User: How does a binder grip a surface where charged side chains sit among aromatic and aliphatic ones? My target is a YubB ferredoxin-like domain-containing protein from Bacillota, and my binder is a nanobody.

Target: MPNHVTNRLTIIGTEEQVAEVKKFLAYGGEIGTIDFNAITPMPKWVFNGNTLSGVEEEKYGEENCWYRWSINNWGTKWNAYSQPDHRNTADTIYFTTAWSAPLDLMKKLSWIYPNLEFEFAWADEDLGRNIGKVKFQDGVAIEEYEPEGGSREARELFFQIMQATPAEYGMNENYEYVDDEEGGESA

Starting nanobody: QVQLVESGGGLVQAGGSLRLSCAASGFTVSDNDMGWYRQAPGKQRELVAAIFAGDNIKYADFVKGRFTISRGNAKNTVYLQMNSLSVEDTAVYYCATLRRDSSTGSLEVYWGQGTQVTVSS

Modelled complex:
Amino acid sequence: MPNHVTNRLTIIGTEEQVAEVKKFLAYGGEIGTIDFNAITPMPKWVFNGNTLSGVEEEKYGEENCWYRWSINNWGTKWNAYSQPDHRNTADTIYFTTAWSAPLDLMKKLSWIYPNLEFEFAWADEDLGRNIGKVKFQDGVAIEEYEPEGGSREARELFFQIMQATPAEYGMNENYEYVDDEEGGESA
Amino acid sequence: QVQLVESGGGLVQAGGSLRLSCAASGFTVSDNDMGWYRQAPGKQRELVAAIFAGDNIKYADFVKGRFTISRGNAKNTVYLQMNSLSVEDTAVYYCATLRRDSSTGSLEVYWGQGTQVTVSS
């Protein structure tokens, strides 16, 4: 099972511009989803069948099978999943990826729509690690924030992205784990 | 040293045609995603057409079958054939590519200087 990465894409533009981008991204036409094929389509020559045994990867070459191709071209092994997400808003799309956030795809999206800003944030399920946010415009990262893994700042960002409370994770209001000196049930 | 040089713009009557060219140097056009964009005065820049490595093509909705993007691989050039032009197509047209810079590892956008297309009524 991969670590699941929660991704949040916020489209900064007029209502009409946001609607246009959401339509462009839609998986099978479903507004509020993202299909990586809309941004970087997987070519038809890539073997996209079962590769669990490794036989097809040995036969065709790893880079000619979907697994390596996706990592190399999307930055993550699977298309976006767990969609639509209940946390979506009019200008925000949440989606899940395996192990890694698709930063290069988000940068490319900002190149496709050069006058919009795209705020992109990601959080690995490993609380406070593999986490950050970037604002893209015109194919350029114009703001970046990647707090040090395990820091208070990383935990704060985690809860902001996940829309969860520190108490749900045994933490106080300062994003610090509550010591359990007695091993008791109060936390 | 990536360079993109657009040409083929000019003045044309409504209903007419133009063929834009984007000559690339410093990289191979067929191995990269290439796009045509346009910007009218006072308007936001917008995608017109893209041709991806692997030859998938995407057109903006406003193109409505009037434009065709293609590559001339022997000349390392991307073309935009524009037919049935109208006044609303008047803009500066830009060629662009998004490439990973091997020295920094970052994806970088490279733009041409643009070529003016003016459609008269």

Model: It has to cover nonpolar surface without stranding charges away from water. Here the nanobody's CDR loops and framework meet a target helix bearing D104, K107, K108 and W111, along with neighboring helices and loops. Numbering is sequential along each chain, not by an antibody scheme. All structures and binding effects here are computed rather than measured. Each variant is compared with the baseline, the best design so far.

User: What is the expected effect of V109P?

Model: It is expected to enhance binding, and becomes the baseline. In CDR3, valine rests against target W111 and G139, while proline meets G139 and V140. Its ring may fit that edge better or usefully stiffen the loop.

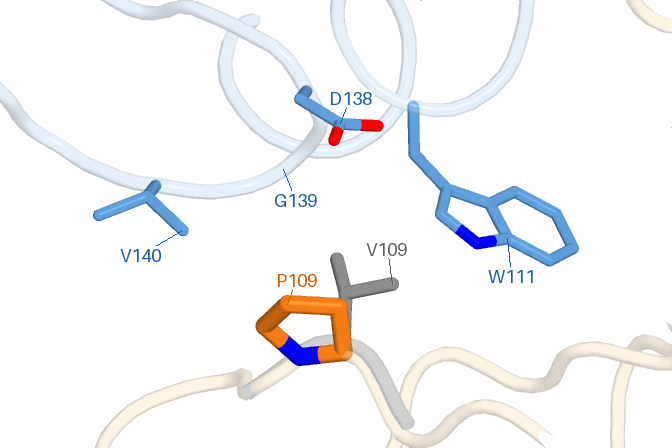
V109P near target W111, D138, G139 and V140, with the old side chain gray, the new one orange and target residues blue. These views use one predicted model apiece and draw its polar contacts as dashes; the text goes by what most predictions agree on, which may be fewer bonds.

User: Would D31T+G54E+S102D be preferred over the baseline?

Model: Yes, it is predicted to bind better, and all three substitutions carry forward. In CDR2, E54 reaches target P43 where glycine has no lasting contact, although binder F52 leaves target P41. Positions 31 in CDR1 and 102 in CDR3 make no stable contact before or after. The added packing may help, but no substitution can be credited alone.

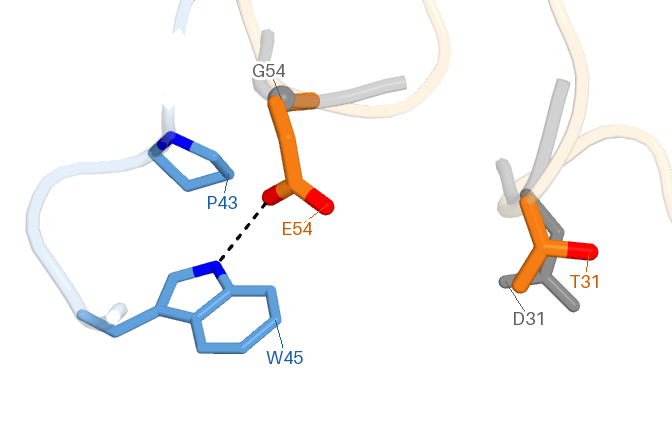
G54E and D31T, shown with target P43 and W45.

User: Would L98N hurt the nanobody's grip?

Model: Yes, predicted binding weakens greatly, so leucine stays. This CDR3 residue lies against target K108 and W111. Asparagine keeps only the W111 contact, and binder Y37 loses its hydrogen bond to that residue's backbone. A short, polar amide probably covers this nonpolar surface poorly.

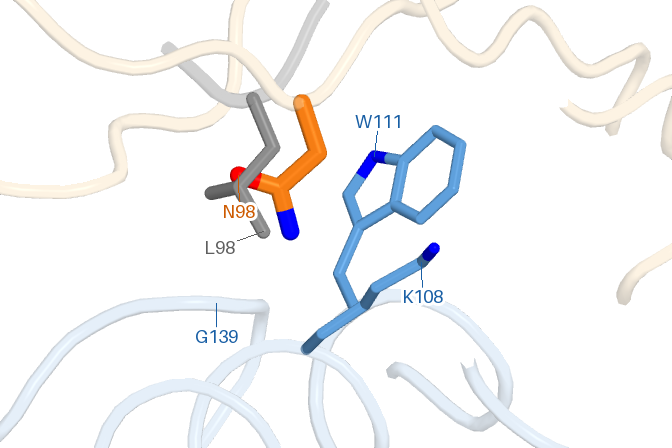
L98N beside target K108, W111 and G139.

User: In what direction, if any, would M34W+E54S move binding?

Model: Predicted binding stays about level, and the baseline stands. Either residue at CDR1 position 34 only grazes target W111. S54 keeps the target P43 contact and adds P41, while binder F52 trades target K108 for P41. This suggests that position 54 does not need its charge.

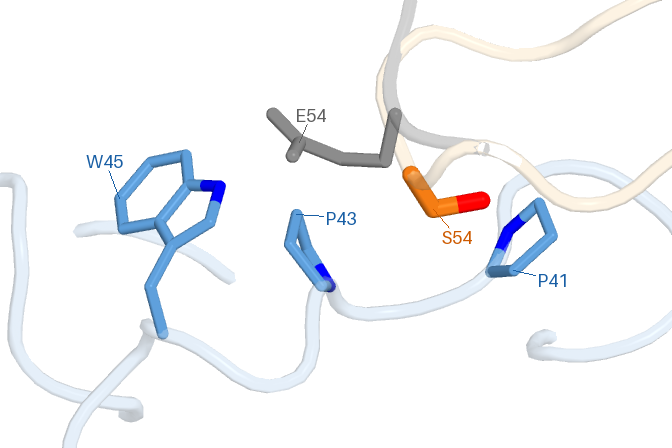
E54S near target P41, P43 and W45.

User: Does E54A+S106P+P109V reduce the hold on the target?

Model: Yes, the modelled hold is reduced, so the variant is dropped. A54 loses target P43 and just brushes P41, while CDR3 position 106 loses its faint touch on target K107. V109 returns from target V140 to W111, keeping G139. Undoing the earlier proline gain plausibly contributes, though the other substitutions may too.

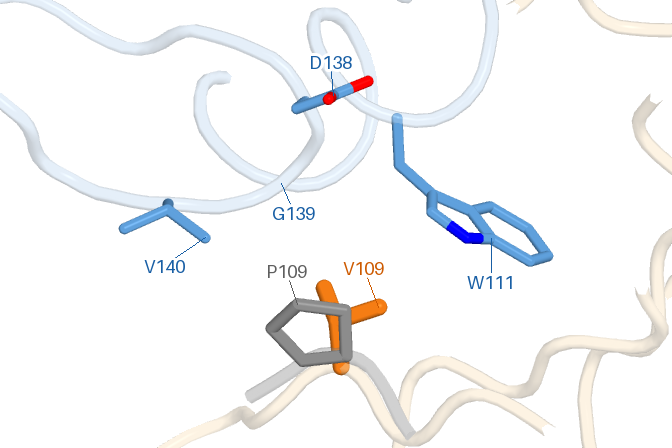
P109V beside target W111, D138, G139 and V140.

User: What effect should I expect from D33M?

Model: It is expected to diminish binding sharply, and is not kept. D33 in CDR1 forms a salt bridge with target K108 and touches target W111. With methionine, the nanobody cannot be placed reliably, so new contacts are unknown. Losing the charge pair is a likely cause.

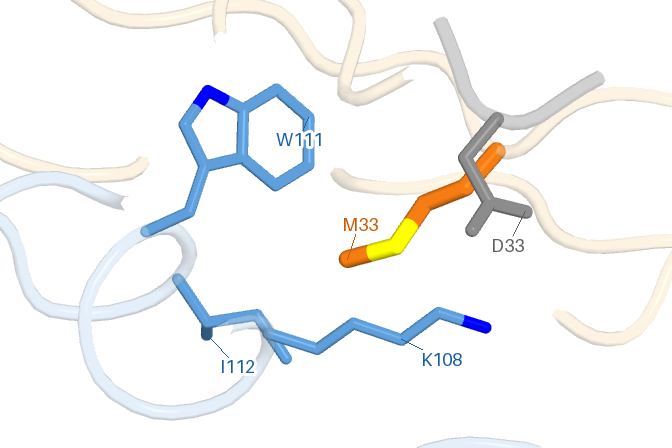
D33M with target K108, W111 and I112.

User: Would D33Q+G35V+P109Y be preferred for engaging the target?

Model: No, the baseline is predicted to bind far better and stays. The variant has no dependable bound arrangement. Glutamine removes the charge facing target K108, valine enlarges a CDR1 glycine that skims target W111, and tyrosine replaces the proline against target G139 and V140. Lost pairing and crowding are both plausible.

Before that variant comes T97S+S106G, also made from this baseline, whose predicted binding is about the same, so it is not adopted. In CDR3, both threonine and serine at 97 only skim target W111, and G106 gives up serine's marginal contact with target K107. Little is lost, which may explain the tie.

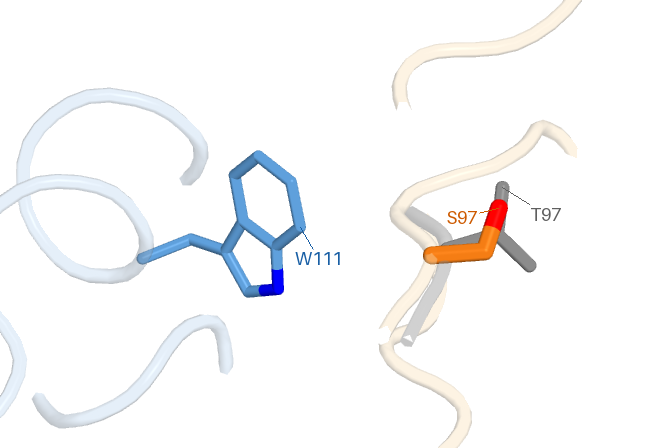
T97S near target W111.

User: How should I read the structure of D33Q+G35V+P109Y?

Model: Only as the variant laid onto the baseline's pose, which establishes no contacts of its own.

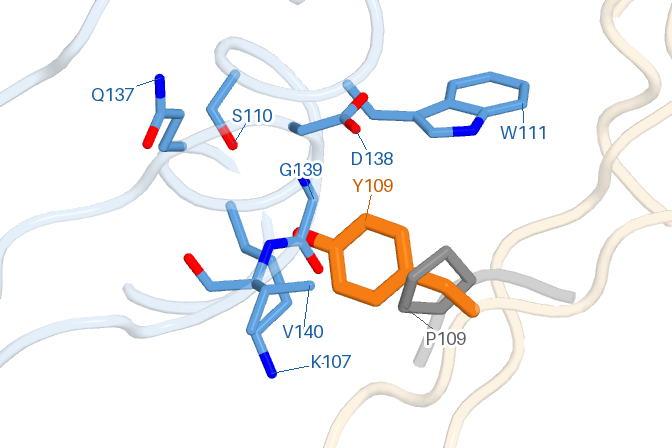
P109Y laid onto the earlier design's pose, near target K107, W111, G139 and V140.

User: Which way would F52L+L98Q move binding?

Model: Steeply downward in the prediction, so neither substitution is kept. In the baseline, F52 in CDR2 lies against target K108 and I112, and L98 against target K108 and W111. The variant has no trustworthy placement. Harm from an amide at 98 would echo L98N, but losing the aromatic ring may also matter.

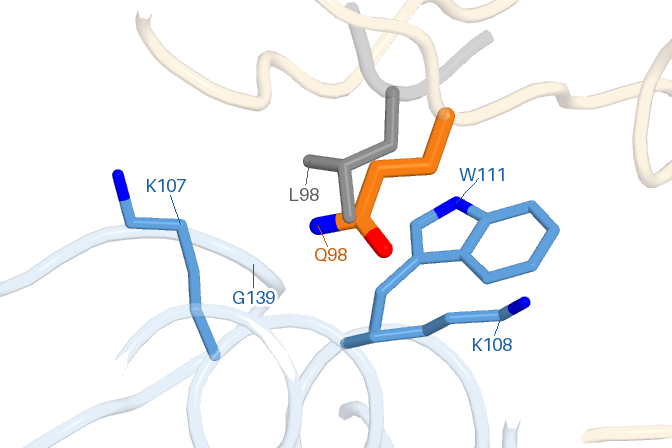
L98Q with target K107, K108, W111 and G139.

User: Does E54Y+L98V loosen the hold?

Model: Yes, the predicted hold is much weaker, and the baseline remains. The model is too uncertain to say what replaces the contacts of E54 with target P43, or of L98 with target K108 and W111. Shorter, beta-branched valine may fail to reach across the helix, although the bulky tyrosine could share the blame.

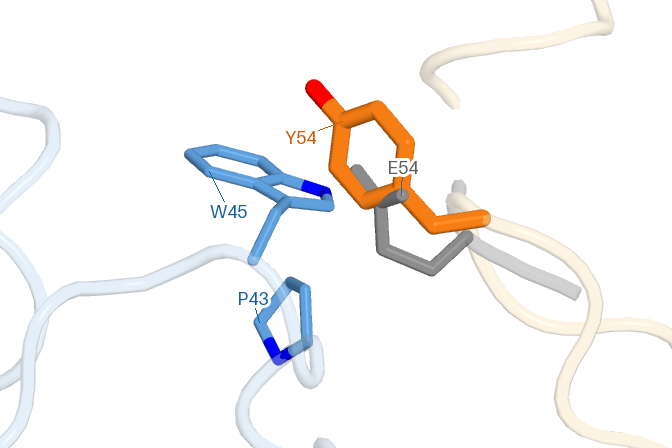
E54Y near target P43 and W45.

User: What is L98Y expected to do?

Model: It is expected to diminish binding greatly, and is discarded. Tyrosine adds target K107 to leucine's contacts, and binder Y37, F52 and E54 gain target I112, P41 and K44, respectively. However, binder D33 leaves target W111, Y37 loses its hydrogen bond, and F52 leaves target K108. The rigid ring seems to dislodge neighbors from interactions worth more than those gained.

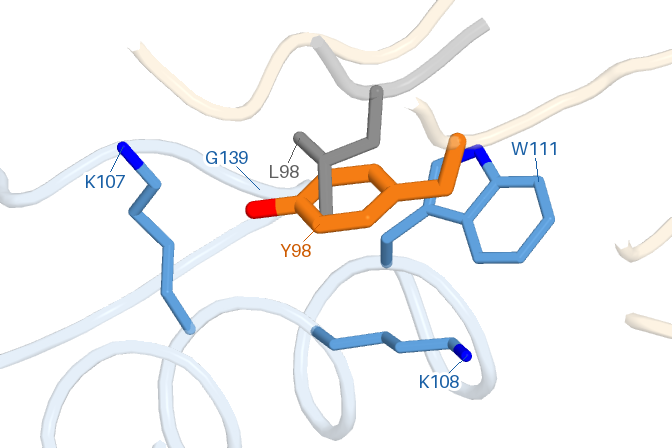
L98Y beside target K107, K108, W111 and G139.

User: Would L98M+S106E be favored over the baseline?

Model: Yes, it is predicted to bind better and becomes the baseline. M98 keeps target K108 and W111 and adds K107 and G139. E106 turns a glancing contact with target K107 into a salt bridge, and the nanobody's own framework W111 gains contact with target W111. Flexible nonpolar packing and charge pairing could both help, but their shares are not separated.

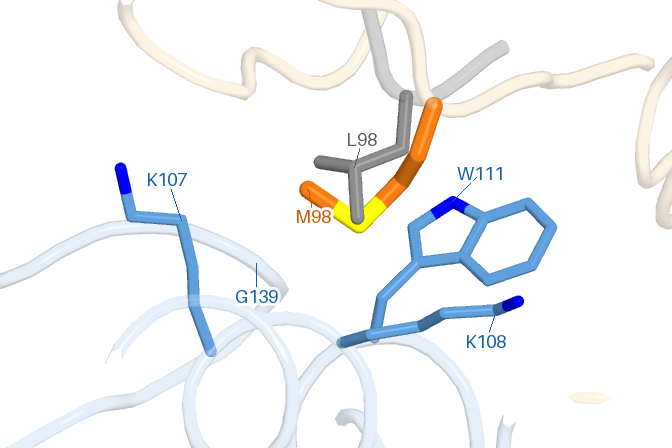
L98M beside target K107, K108, W111 and G139.

User: Would T97M+E106Q+L107H hurt the grip?

Model: Yes, computed binding is far weaker, so the baseline holds. Position 97 still only grazes target W111, while Q106 exchanges the salt bridge to target K107 for a hydrogen bond. In CDR3, H107 retains leucine's packing against target D104 and backbone bond to target K107, and adds hydrogen bonding to D104. Yet binder R100 loses its salt bridge to D104, and M98 loses target G139. The new hydrogen bonds apparently do not repay those losses.

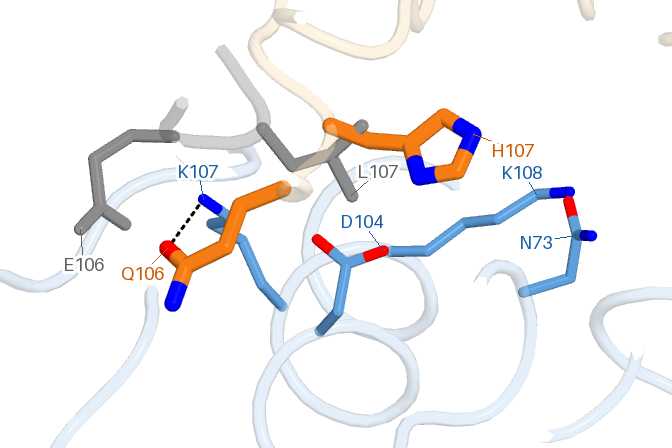
L107H and E106Q with target N73, D104, K107 and K108.

User: In what direction would E54G+M98A+R100P take binding?

Model: Far downward, by prediction, and it is not adopted. No reliable complex emerges. The substitutions remove the side chain touching target P43, the methionine spanning the helix, and the CDR3 arginine paired with target D104. Any of these could matter, and proline may also distort the loop.

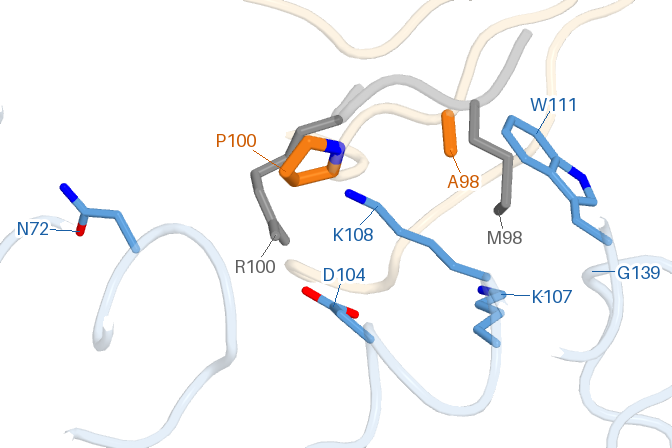
M98A and R100P with target D104, K107, K108 and W111.

User: Does P109L reduce the hold?

Model: Yes, the predicted hold is reduced, so proline stays. Leucine contacts target W111 instead of G139 and V140. Binder Q44 gains a hydrogen bond to target N115, and binder D61 moves away from the like-charged target E20, apparently without compensating. As with valine, the cost may lie in losing V140 or proline's backbone constraint.

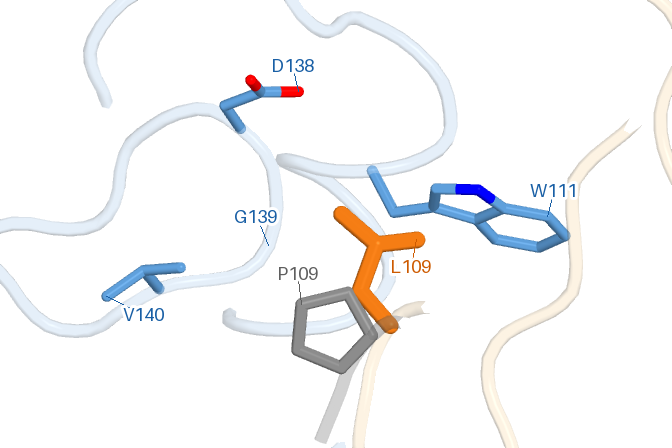
P109L near target W111, D138, G139 and V140.

User: What is the expected effect of A96D?

Model: It is expected to diminish binding, so alanine stays. At the base of CDR3, A96 sits against target W111. Aspartate keeps that contact and adds a hydrogen bond, but the binder and target tryptophans lose their packing. Partly burying a charge probably costs more than the bond returns.

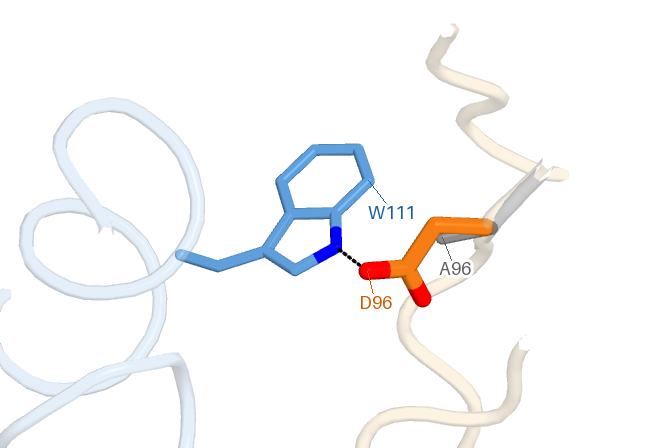
A96D beside target W111.

User: Which design is best overall?

Model: The one carrying D31T+G54E+L98M+S102D+S106E+V109P. It is predicted to bind far better than the start, with moderate confidence in its modelled interface.

Final nanobody: QVQLVESGGGLVQAGGSLRLSCAASGFTVSTNDMGWYRQAPGKQRELVAAIFAEDNIKYADFVKGRFTISRGNAKNTVYLQMNSLSVEDTAVYYCATMRRDDSTGELEPYWGQGTQVTVSS

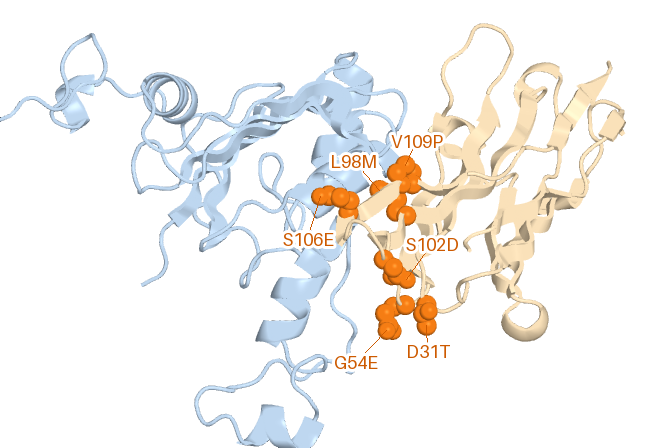
The final complex, with the target pale blue, the binder pale orange and side chains that differ from the start as orange spheres.

User: What does this target want from a binder?

Model: The predictions favor a nonpolar center on target W111, ringed by complementary charges. At the center, they favor leucine or methionine at binder position 98 and alanine at 96, with proline at 109 against target G139 and V140. Binder Y37 and F52 add aromatic packing, though neither is varied alone.

Around that center, they favor binder D33 facing target K108 and, on the evidence of combined substitutions, E106 facing target K107 and R100 facing target D104. Position 54 appears more tolerant. They disfavor an amide or bulky ring at 98, aspartate at 96, valine or leucine at 109, and giving up those salt bridges, even for added hydrogen bonds.